Client: The target is the chaperone NapD from Alphaproteobacteria.

Target sequence: MDENIGVISSMIVQTRPEQMIEIETILASFPGIEISTNTPSGKIVVLMEAESDRQLADSMTKIGDIPGVLGVNLVFHHSENAQ

Starting binder: SIIRFRVRIEAEYEDKDGNEENLDVVQTREIKALSDIVQAAEDVVEFAFSYVPPGATVKSTSPELEVDDDSEEGKRVYPKLKALISALAASYVN

The predicted pose of the binder on its target:
């Protein structure tokens, strides 16, 4: 029933502004990620597709571990099979 | 097909007498070409927030996406576009 639950989400990755481009390069290597835009304050707007909520959570943890990332805030979450 | 981004911002600020005052900003942008999607989302959000005074307390942002019901492509991309405009609006709020 829930075999291929697709998850589409968006998040804000807060970075130190001077490290933002380097962090974007690292983010670009994550599966299912798409970098939309950024701000001069070091916020990177990211879209992510994942197979599950667990996979999304794992990715968010890995993103938060990138040196220079100050925070990862999930903004929008949509699951294909939400119940 | 026509795709319409709309952002509503509700905020409070303090006037010169120390009273809380309310601000209700609505901005809309239509997309005529798919190549304009990201720019249109950025424009509508940026323009809407340009009406919010520094120091105002944002109470809500209400990003909306309206898609032509006859457009199958619009229906397929709706969750992604909604995720985009939502995150853009949130990036302006501390």
């Amino acid at each position: 029933m829930d075999e291929n639950i697709g998850v589409i989400s968006s998040m804000i990755v807060q970075t130190r502004p001077e490290q933002m481009i380097e962090i974007e390069t690292i983010l670009a290597s994550f599966p299912g990620i798409e970098i939309s835009t950024n701000t001069p304050s070091g916020k990177i707007v990211v879209l992510m597709e994942a197979e599950s909520d667990r996979q999304l959570a794992d990715s968010m943890t890995k993103i938060g571990d990138i040196p220079g990332v100050l925070g990862v805030n999930l903004v929008f979450h949509h699951s294909e099979n939400a119940q | 097909s026509i795709i319409r981004f709309r952002v509503r911002i509700e905020a409070e600020y303090e006037d010169k007498d120390g009273n809380e005052e309310n601000l209700d900003v609505v901005q809309t942008r239509e997309i005529k070409a798919l190549s304009d999607i990201v720019q249109a989302a950025e424009d509508v959000v940026e323009f809407a927030f340009s009406y919010v005074p520094p120091g105002a307390t944002v109470k809500s942002t209400s990003p909306e996406l309206e898609v032509d019901d006859d457009s199958e492509e619009g229906k397929r991309v709706y969750p992604k576009l909604k995720a985009l405009i939502s995150a853009l609006a949130a990036s302006y709020v501390n």

All structures and binding effects discussed here are predicted, not measured.

What does mutating binder asparagine 94 to glutamine do?

Consultant: Asn94, in the binder's terminal loop, only grazes target Lys43. The variant scores level with the starting design, which remains the baseline. Gln94 makes a backbone hydrogen bond to Lys43, apparently worth little at the chain's end.

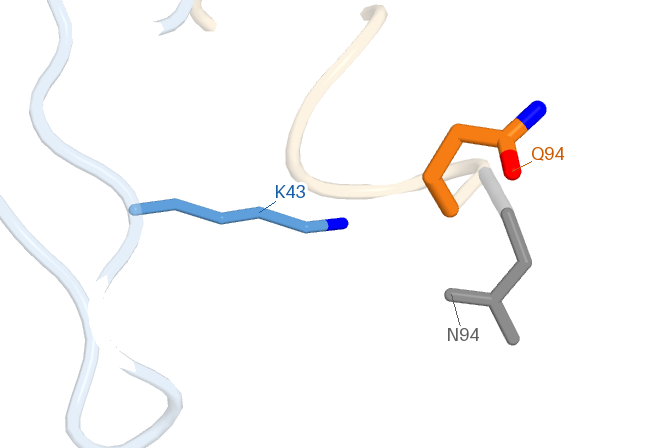
Binder asparagine 94 to glutamine beside target Lys43, with the old side chain gray, the new one orange and target residues blue. Only one of the repeated predictions is pictured each time, with dashes for its possible hydrogen bonds; the text counts only contacts that most of the models share.

Client: And binder proline 79 to asparagine?

Consultant: Pro79, in helix 2, rests against target Ile8 and His78. Predicted affinity is far higher, and this becomes the baseline. Asn79 keeps only the His78 contact, while binder Leu88 gains one with target Thr37. A polar residue without proline's backbone constraint may suit this helical position.

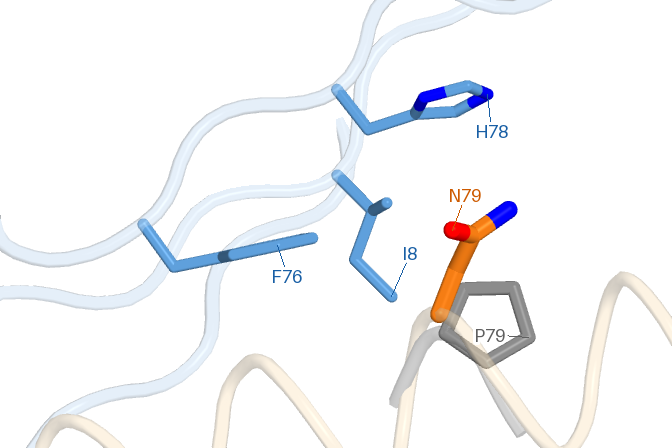
Binder proline 79 to asparagine, with target Ile8, Phe76 and His78.

Client: What about alanine 83 to asparagine, in the same helix?

Consultant: Binder Ala83 makes a backbone hydrogen bond to target Ser10 and lies against target Phe76. The variant scores far below the baseline. No reliable bound arrangement emerges, suggesting too little room for a larger side chain.

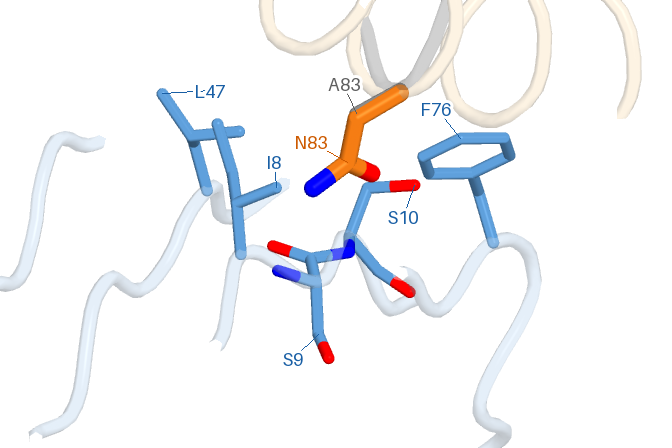
Binder alanine 83 to asparagine, laid onto the baseline's pose, with target Ser10 and Phe76.

Client: How does binder alanine 87 to glycine fare?

Consultant: Ala87, a helical turn further on, touches target Val75. The modelled interaction gets weaker. Gly87 only skims the surface, and contacts from binder Glu42 to target Ser36 and binder Leu88 to target Val45 disappear. Alanine's methyl group probably provides both packing and helix stability.

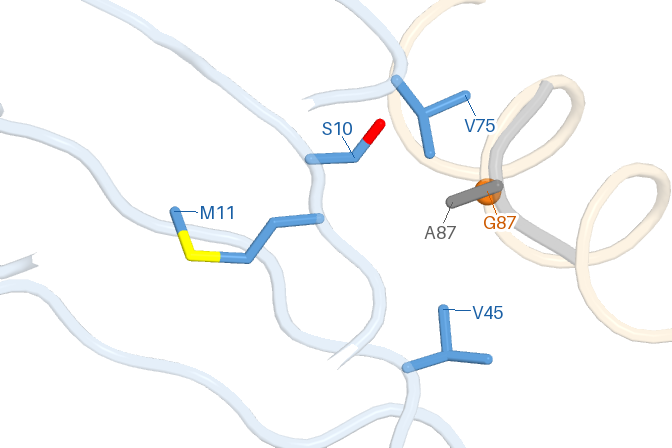
Binder alanine 87 to glycine, with target Ser10, Val45 and Val75.

Client: And next door, leucine 88 to isoleucine?

Consultant: Binder Leu88 sits against target Thr37 and Val45. This variant scores above the baseline and replaces it. Ile88 keeps the Thr37 contact, and binder Val38 now meets target Ser36. Branching closer to the backbone may let the binder settle better against these strands.

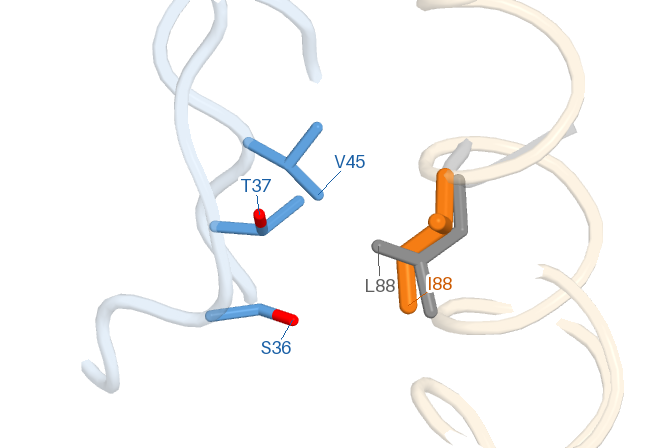
Binder leucine 88 to isoleucine, with target Ser36, Thr37 and Val45.

Client: What happens with binder glutamate 42 to asparagine?

Consultant: Glu42, in helix 1, hydrogen-bonds to target Ser36. Predicted affinity is essentially unchanged, so glutamate stays. Asn42 bonds to both the side chain and backbone of Ser36, suggesting that a negative charge is unnecessary.

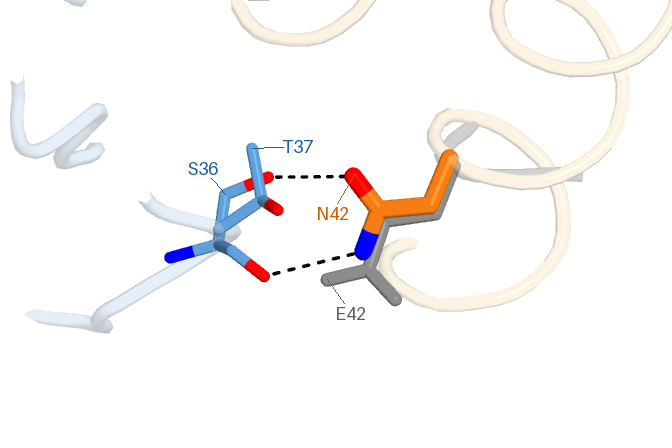
Binder glutamate 42 to asparagine, with target Ser36 and Thr37.

Client: And glutamate 42 to lysine?

Consultant: Compared with binder Glu42 and its bond to target Ser36, the variant has lower predicted affinity. Lys42 leans on target Thr37 without making that bond, which plausibly explains the loss.

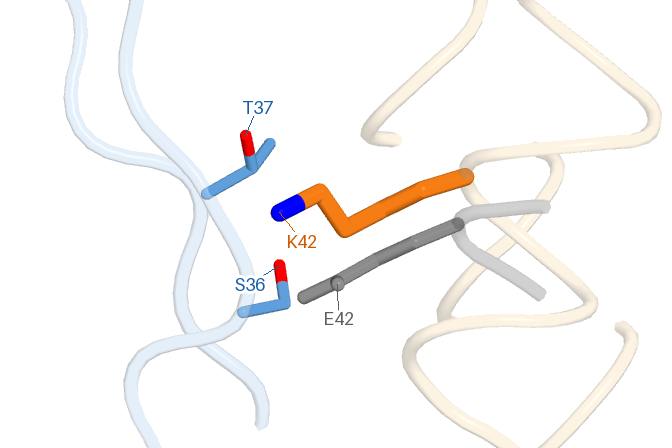
Binder glutamate 42 to lysine, with target Ser36 and Thr37.

Client: What about binder isoleucine 88 to methionine?

Consultant: Ile88 contacts target Thr37. The mutation weakens the modelled interaction. Met88 hardly reaches the target, and binder Val38 and Glu42 both lose hold of target Ser36. A flexible, unbranched chain may brace this region less well.

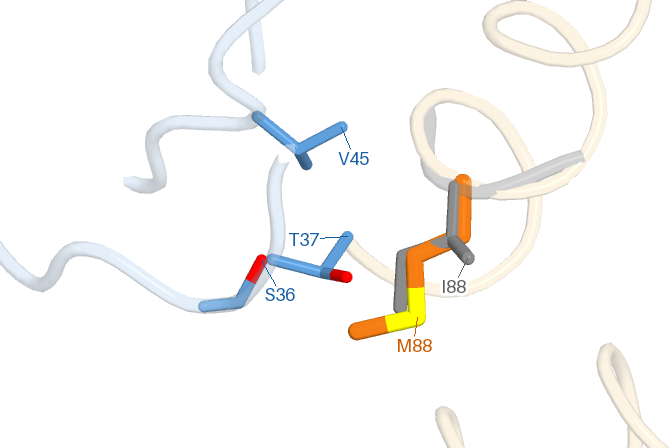
Binder isoleucine 88 to methionine, with target Ser36, Thr37 and Val45.

Client: How about binder alanine 83 to phenylalanine?

Consultant: Ala83 has its backbone bond to target Ser10 and its contact with target Phe76. Predicted affinity is far lower with phenylalanine. The binder finds no convincing placement, probably because the ring cannot fit between helix and target.

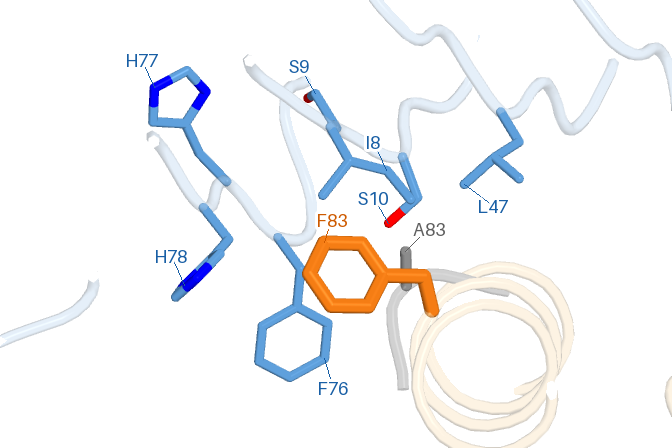
Binder alanine 83 to phenylalanine, with target Ile8, Ser10, Leu47 and Phe76.

Client: And alanine 83 to tyrosine?

Consultant: The same contacts with target Ser10 and Phe76 are at stake. This variant also scores far below the baseline, with no dependable bound structure. Adding a hydroxyl presumably does nothing to relieve the crowding.

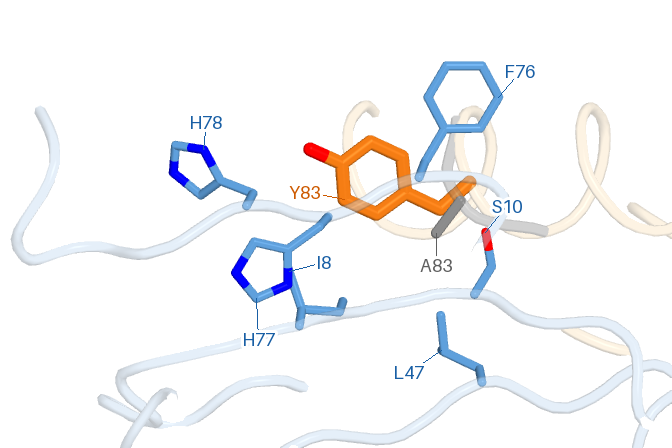
Binder alanine 83 to tyrosine, with target Ile8, Ser10, Leu47 and Phe76.

Client: What does alanine 83 to glutamine do?

Consultant: It puts a flexible polar chain where alanine meets target Ser10 and Phe76. The modelled interaction gets much weaker, and the binder's placement is uncertain. Since amides and aromatic rings fare alike, size is the likely problem.

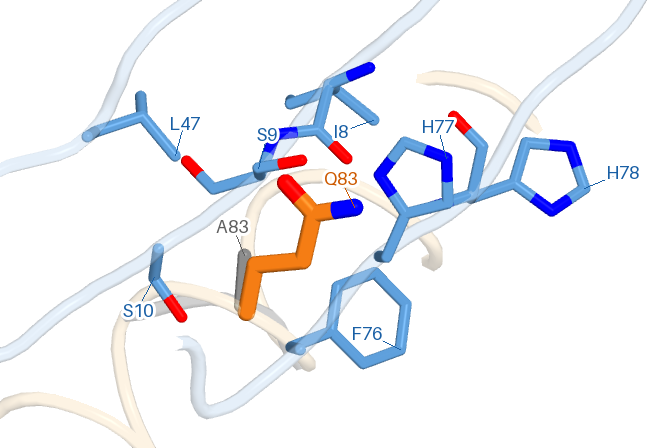
Binder alanine 83 to glutamine, laid onto the baseline's pose, with target Ser10 and Phe76.

Client: And binder serine 91 to lysine?

Consultant: Ser91, late in helix 2, makes a backbone hydrogen bond to target Lys43. The variant scores below the baseline. Lys91 trades that bond for one to target Thr37 and lies along target Thr37, Thr39 and Val45. Placing a positive charge near Lys43 may outweigh the added packing.

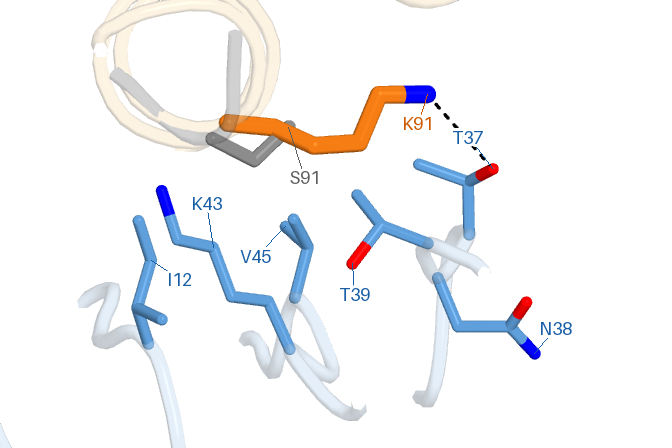
Binder serine 91 to lysine, with target Thr37, Thr39, Lys43 and Val45.

Client: What about binder arginine 76 to tyrosine?

Consultant: Arg76, in helix 2, has no lasting contact with the target. Predicted affinity is higher, and Tyr76 joins the baseline. It packs against target Ile8 and Glu49 and hydrogen-bonds to Glu49, so a ring with a hydroxyl seems to suit this partly hydrophobic, partly acidic patch. Elsewhere, target Thr37 meets binder Glu42 instead of Ile88, and binder Lys80 leaves target Ile8.

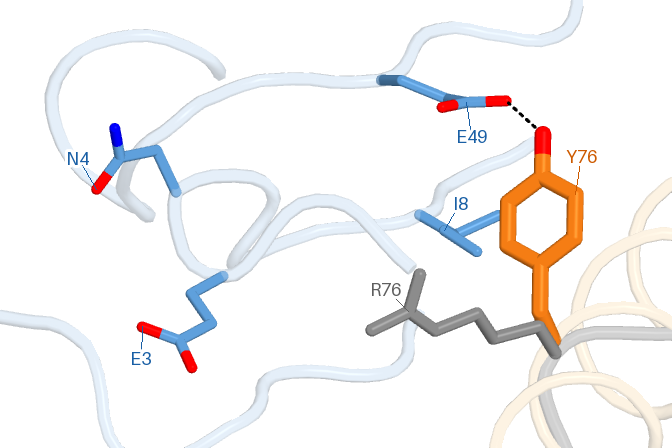
Binder arginine 76 to tyrosine, with target Ile8 and Glu49.

Client: And then tyrosine 76 to lysine?

Consultant: Binder Tyr76 engages target Ile8 and Glu49, and the modelled interaction gets weaker without it. Lys76 holds on to neither, despite its charge complementing Glu49. Packing gained by binder Lys80, Ile88 and Ala90 does not compensate, suggesting that tyrosine's own contacts matter.

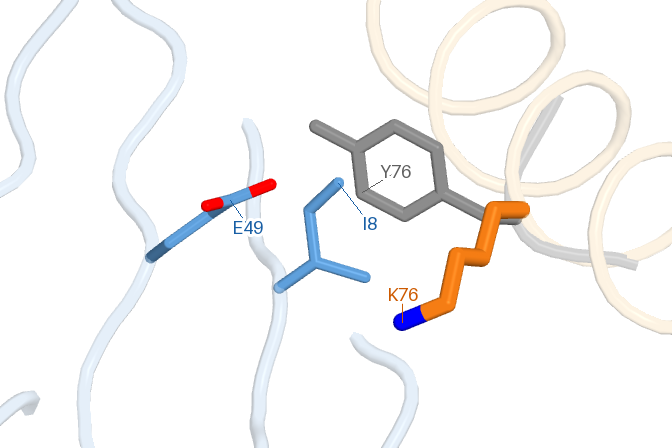
Binder tyrosine 76 to lysine, with target Ile8 and Glu49.

Client: How does binder serine 91 to leucine fare?

Consultant: In this baseline, Ser91 only brushes target Ile12, Thr39, Lys43 and Val45. The variant scores about the same, so serine stays. Leu91 packs against these and target Thr37, and binder Ala87 reaches Val45. However, binder Val93 loses its backbone bond to Lys43 and binder Glu42 leaves Thr37, so gains and losses may cancel.

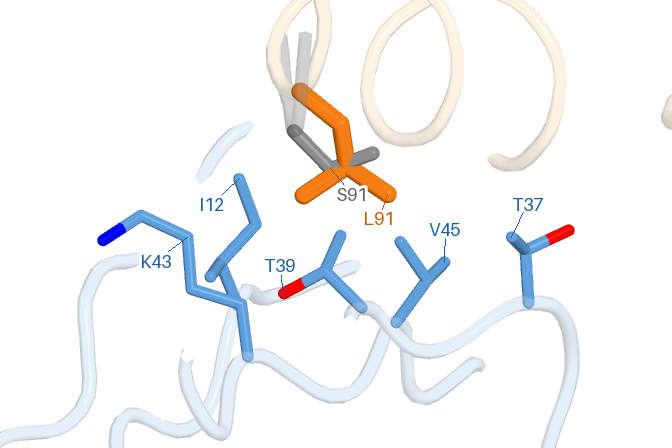
Binder serine 91 to leucine, with target Ile12, Thr37, Thr39, Lys43 and Val45.

Client: And binder alanine 87 to phenylalanine?

Consultant: Ala87 rests on target Val75. Predicted affinity is much lower, and no trustworthy complex forms in the model. Taken with the glycine variant, this suggests a space that suits a methyl group but cannot hold a ring.

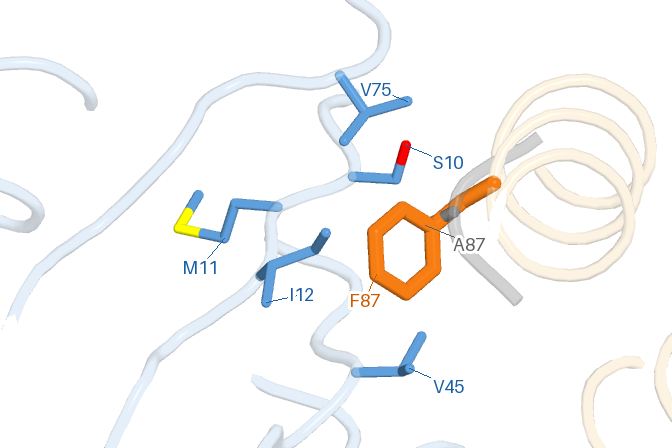
Binder alanine 87 to phenylalanine, with target Ile12, Val45 and Val75.

Client: What about binder asparagine 79 to isoleucine?

Consultant: Asn79 touches target His78. The variant scores far below the baseline. Ile79 contacts target Ile8 and His78, as proline does, while target Thr37 switches from binder Glu42 to Ile88. These contacts do not explain so large a drop, though the position may prefer a polar side chain.

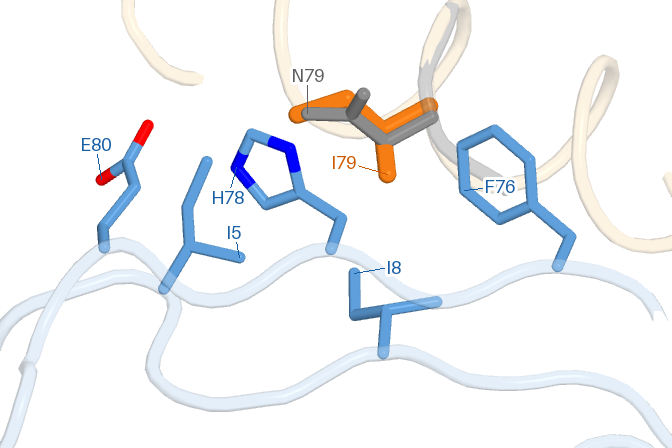
Binder asparagine 79 to isoleucine, with target Ile8, Phe76 and His78.

Client: And binder glutamate 72 to aspartate?

Consultant: Glu72, early in helix 2, makes no persistent target contact. Predicted affinity holds steady, and the baseline stands. Asp72 makes none either, which probably explains the tolerance, although binder Lys80 replaces Tyr76 against target Ile8.

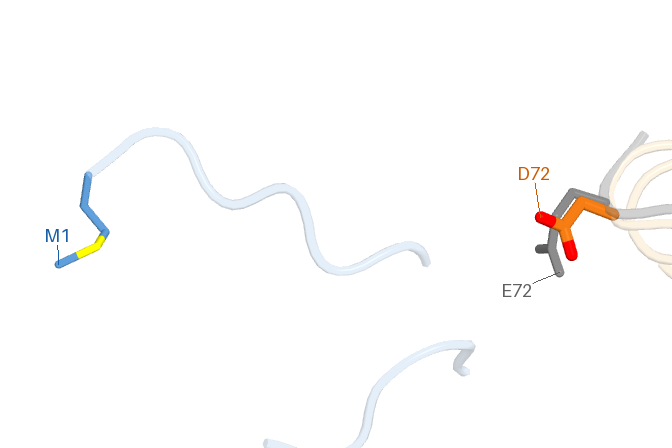
Binder glutamate 72 to aspartate, with target Met1.

Client: What does binder alanine 90 to tyrosine do?

Consultant: Ala90, in helix 2, lightly touches target Ile12, Lys43 and Val75. The modelled interaction is about as strong, so alanine stays. Tyr90 lies against Val75, while target Ile8 meets binder Asn79 and Lys80 instead of Tyr76. There seems to be room for a ring but little net benefit.

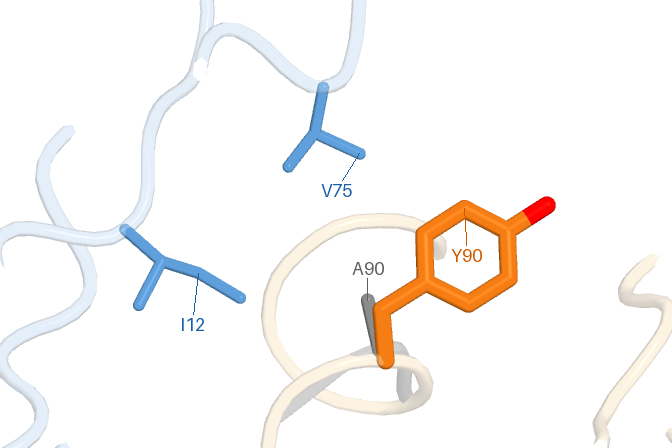
Binder alanine 90 to tyrosine, with target Ile12 and Val75.

Client: Which design comes out best overall?

Consultant: The one combining proline 79 to asparagine, leucine 88 to isoleucine and arginine 76 to tyrosine. Its predicted affinity is far higher than the starting binder's, and its interface is modelled with confidence.

Final binder: SIIRFRVRIEAEYEDKDGNEENLDVVQTREIKALSDIVQAAEDVVEFAFSYVPPGATVKSTSPELEVDDDSEEGKYVYNKLKALISAIAASYVN

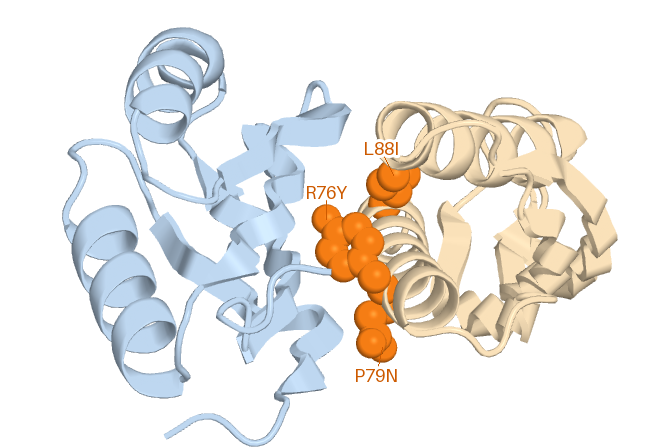
The whole final complex, with the target pale blue, the binder pale orange and side chains that differ from the start as orange spheres.

Client: So what does this target want from a binder?

Consultant: The predictions favor a helix lying close against NapD's strands, with small alanines at binder positions 83 and 87 facing target Ser10, Phe76 and Val75. They also favor polar Asn79 beside target His78, branched Ile88 near target Thr37 and Val45, and Tyr76 offering a ring and hydroxyl to target Ile8 and Glu49. Binder position 42 does best with a hydrogen-bond partner for target Ser36, either glutamate or asparagine.

In the final model, binder Lys80 forms salt bridges with target Glu34 and Glu49, binder Lys80 and Leu84 cover target Leu47, binder Lys82 rests on target Phe76, and binder Val93 makes a backbone bond to target Lys43. No variant tests those binder positions.

The predictions argue most strongly against larger residues at binder position 83, a ring at 87, and proline or isoleucine at 79. They also disfavor glycine at 87, methionine at 88, arginine at 76, and lysine at 42, 76 or 91. The mutations tried at 72, 90 and 94, like leucine at 91, make little difference, so extra contacts alone do not ensure higher predicted affinity.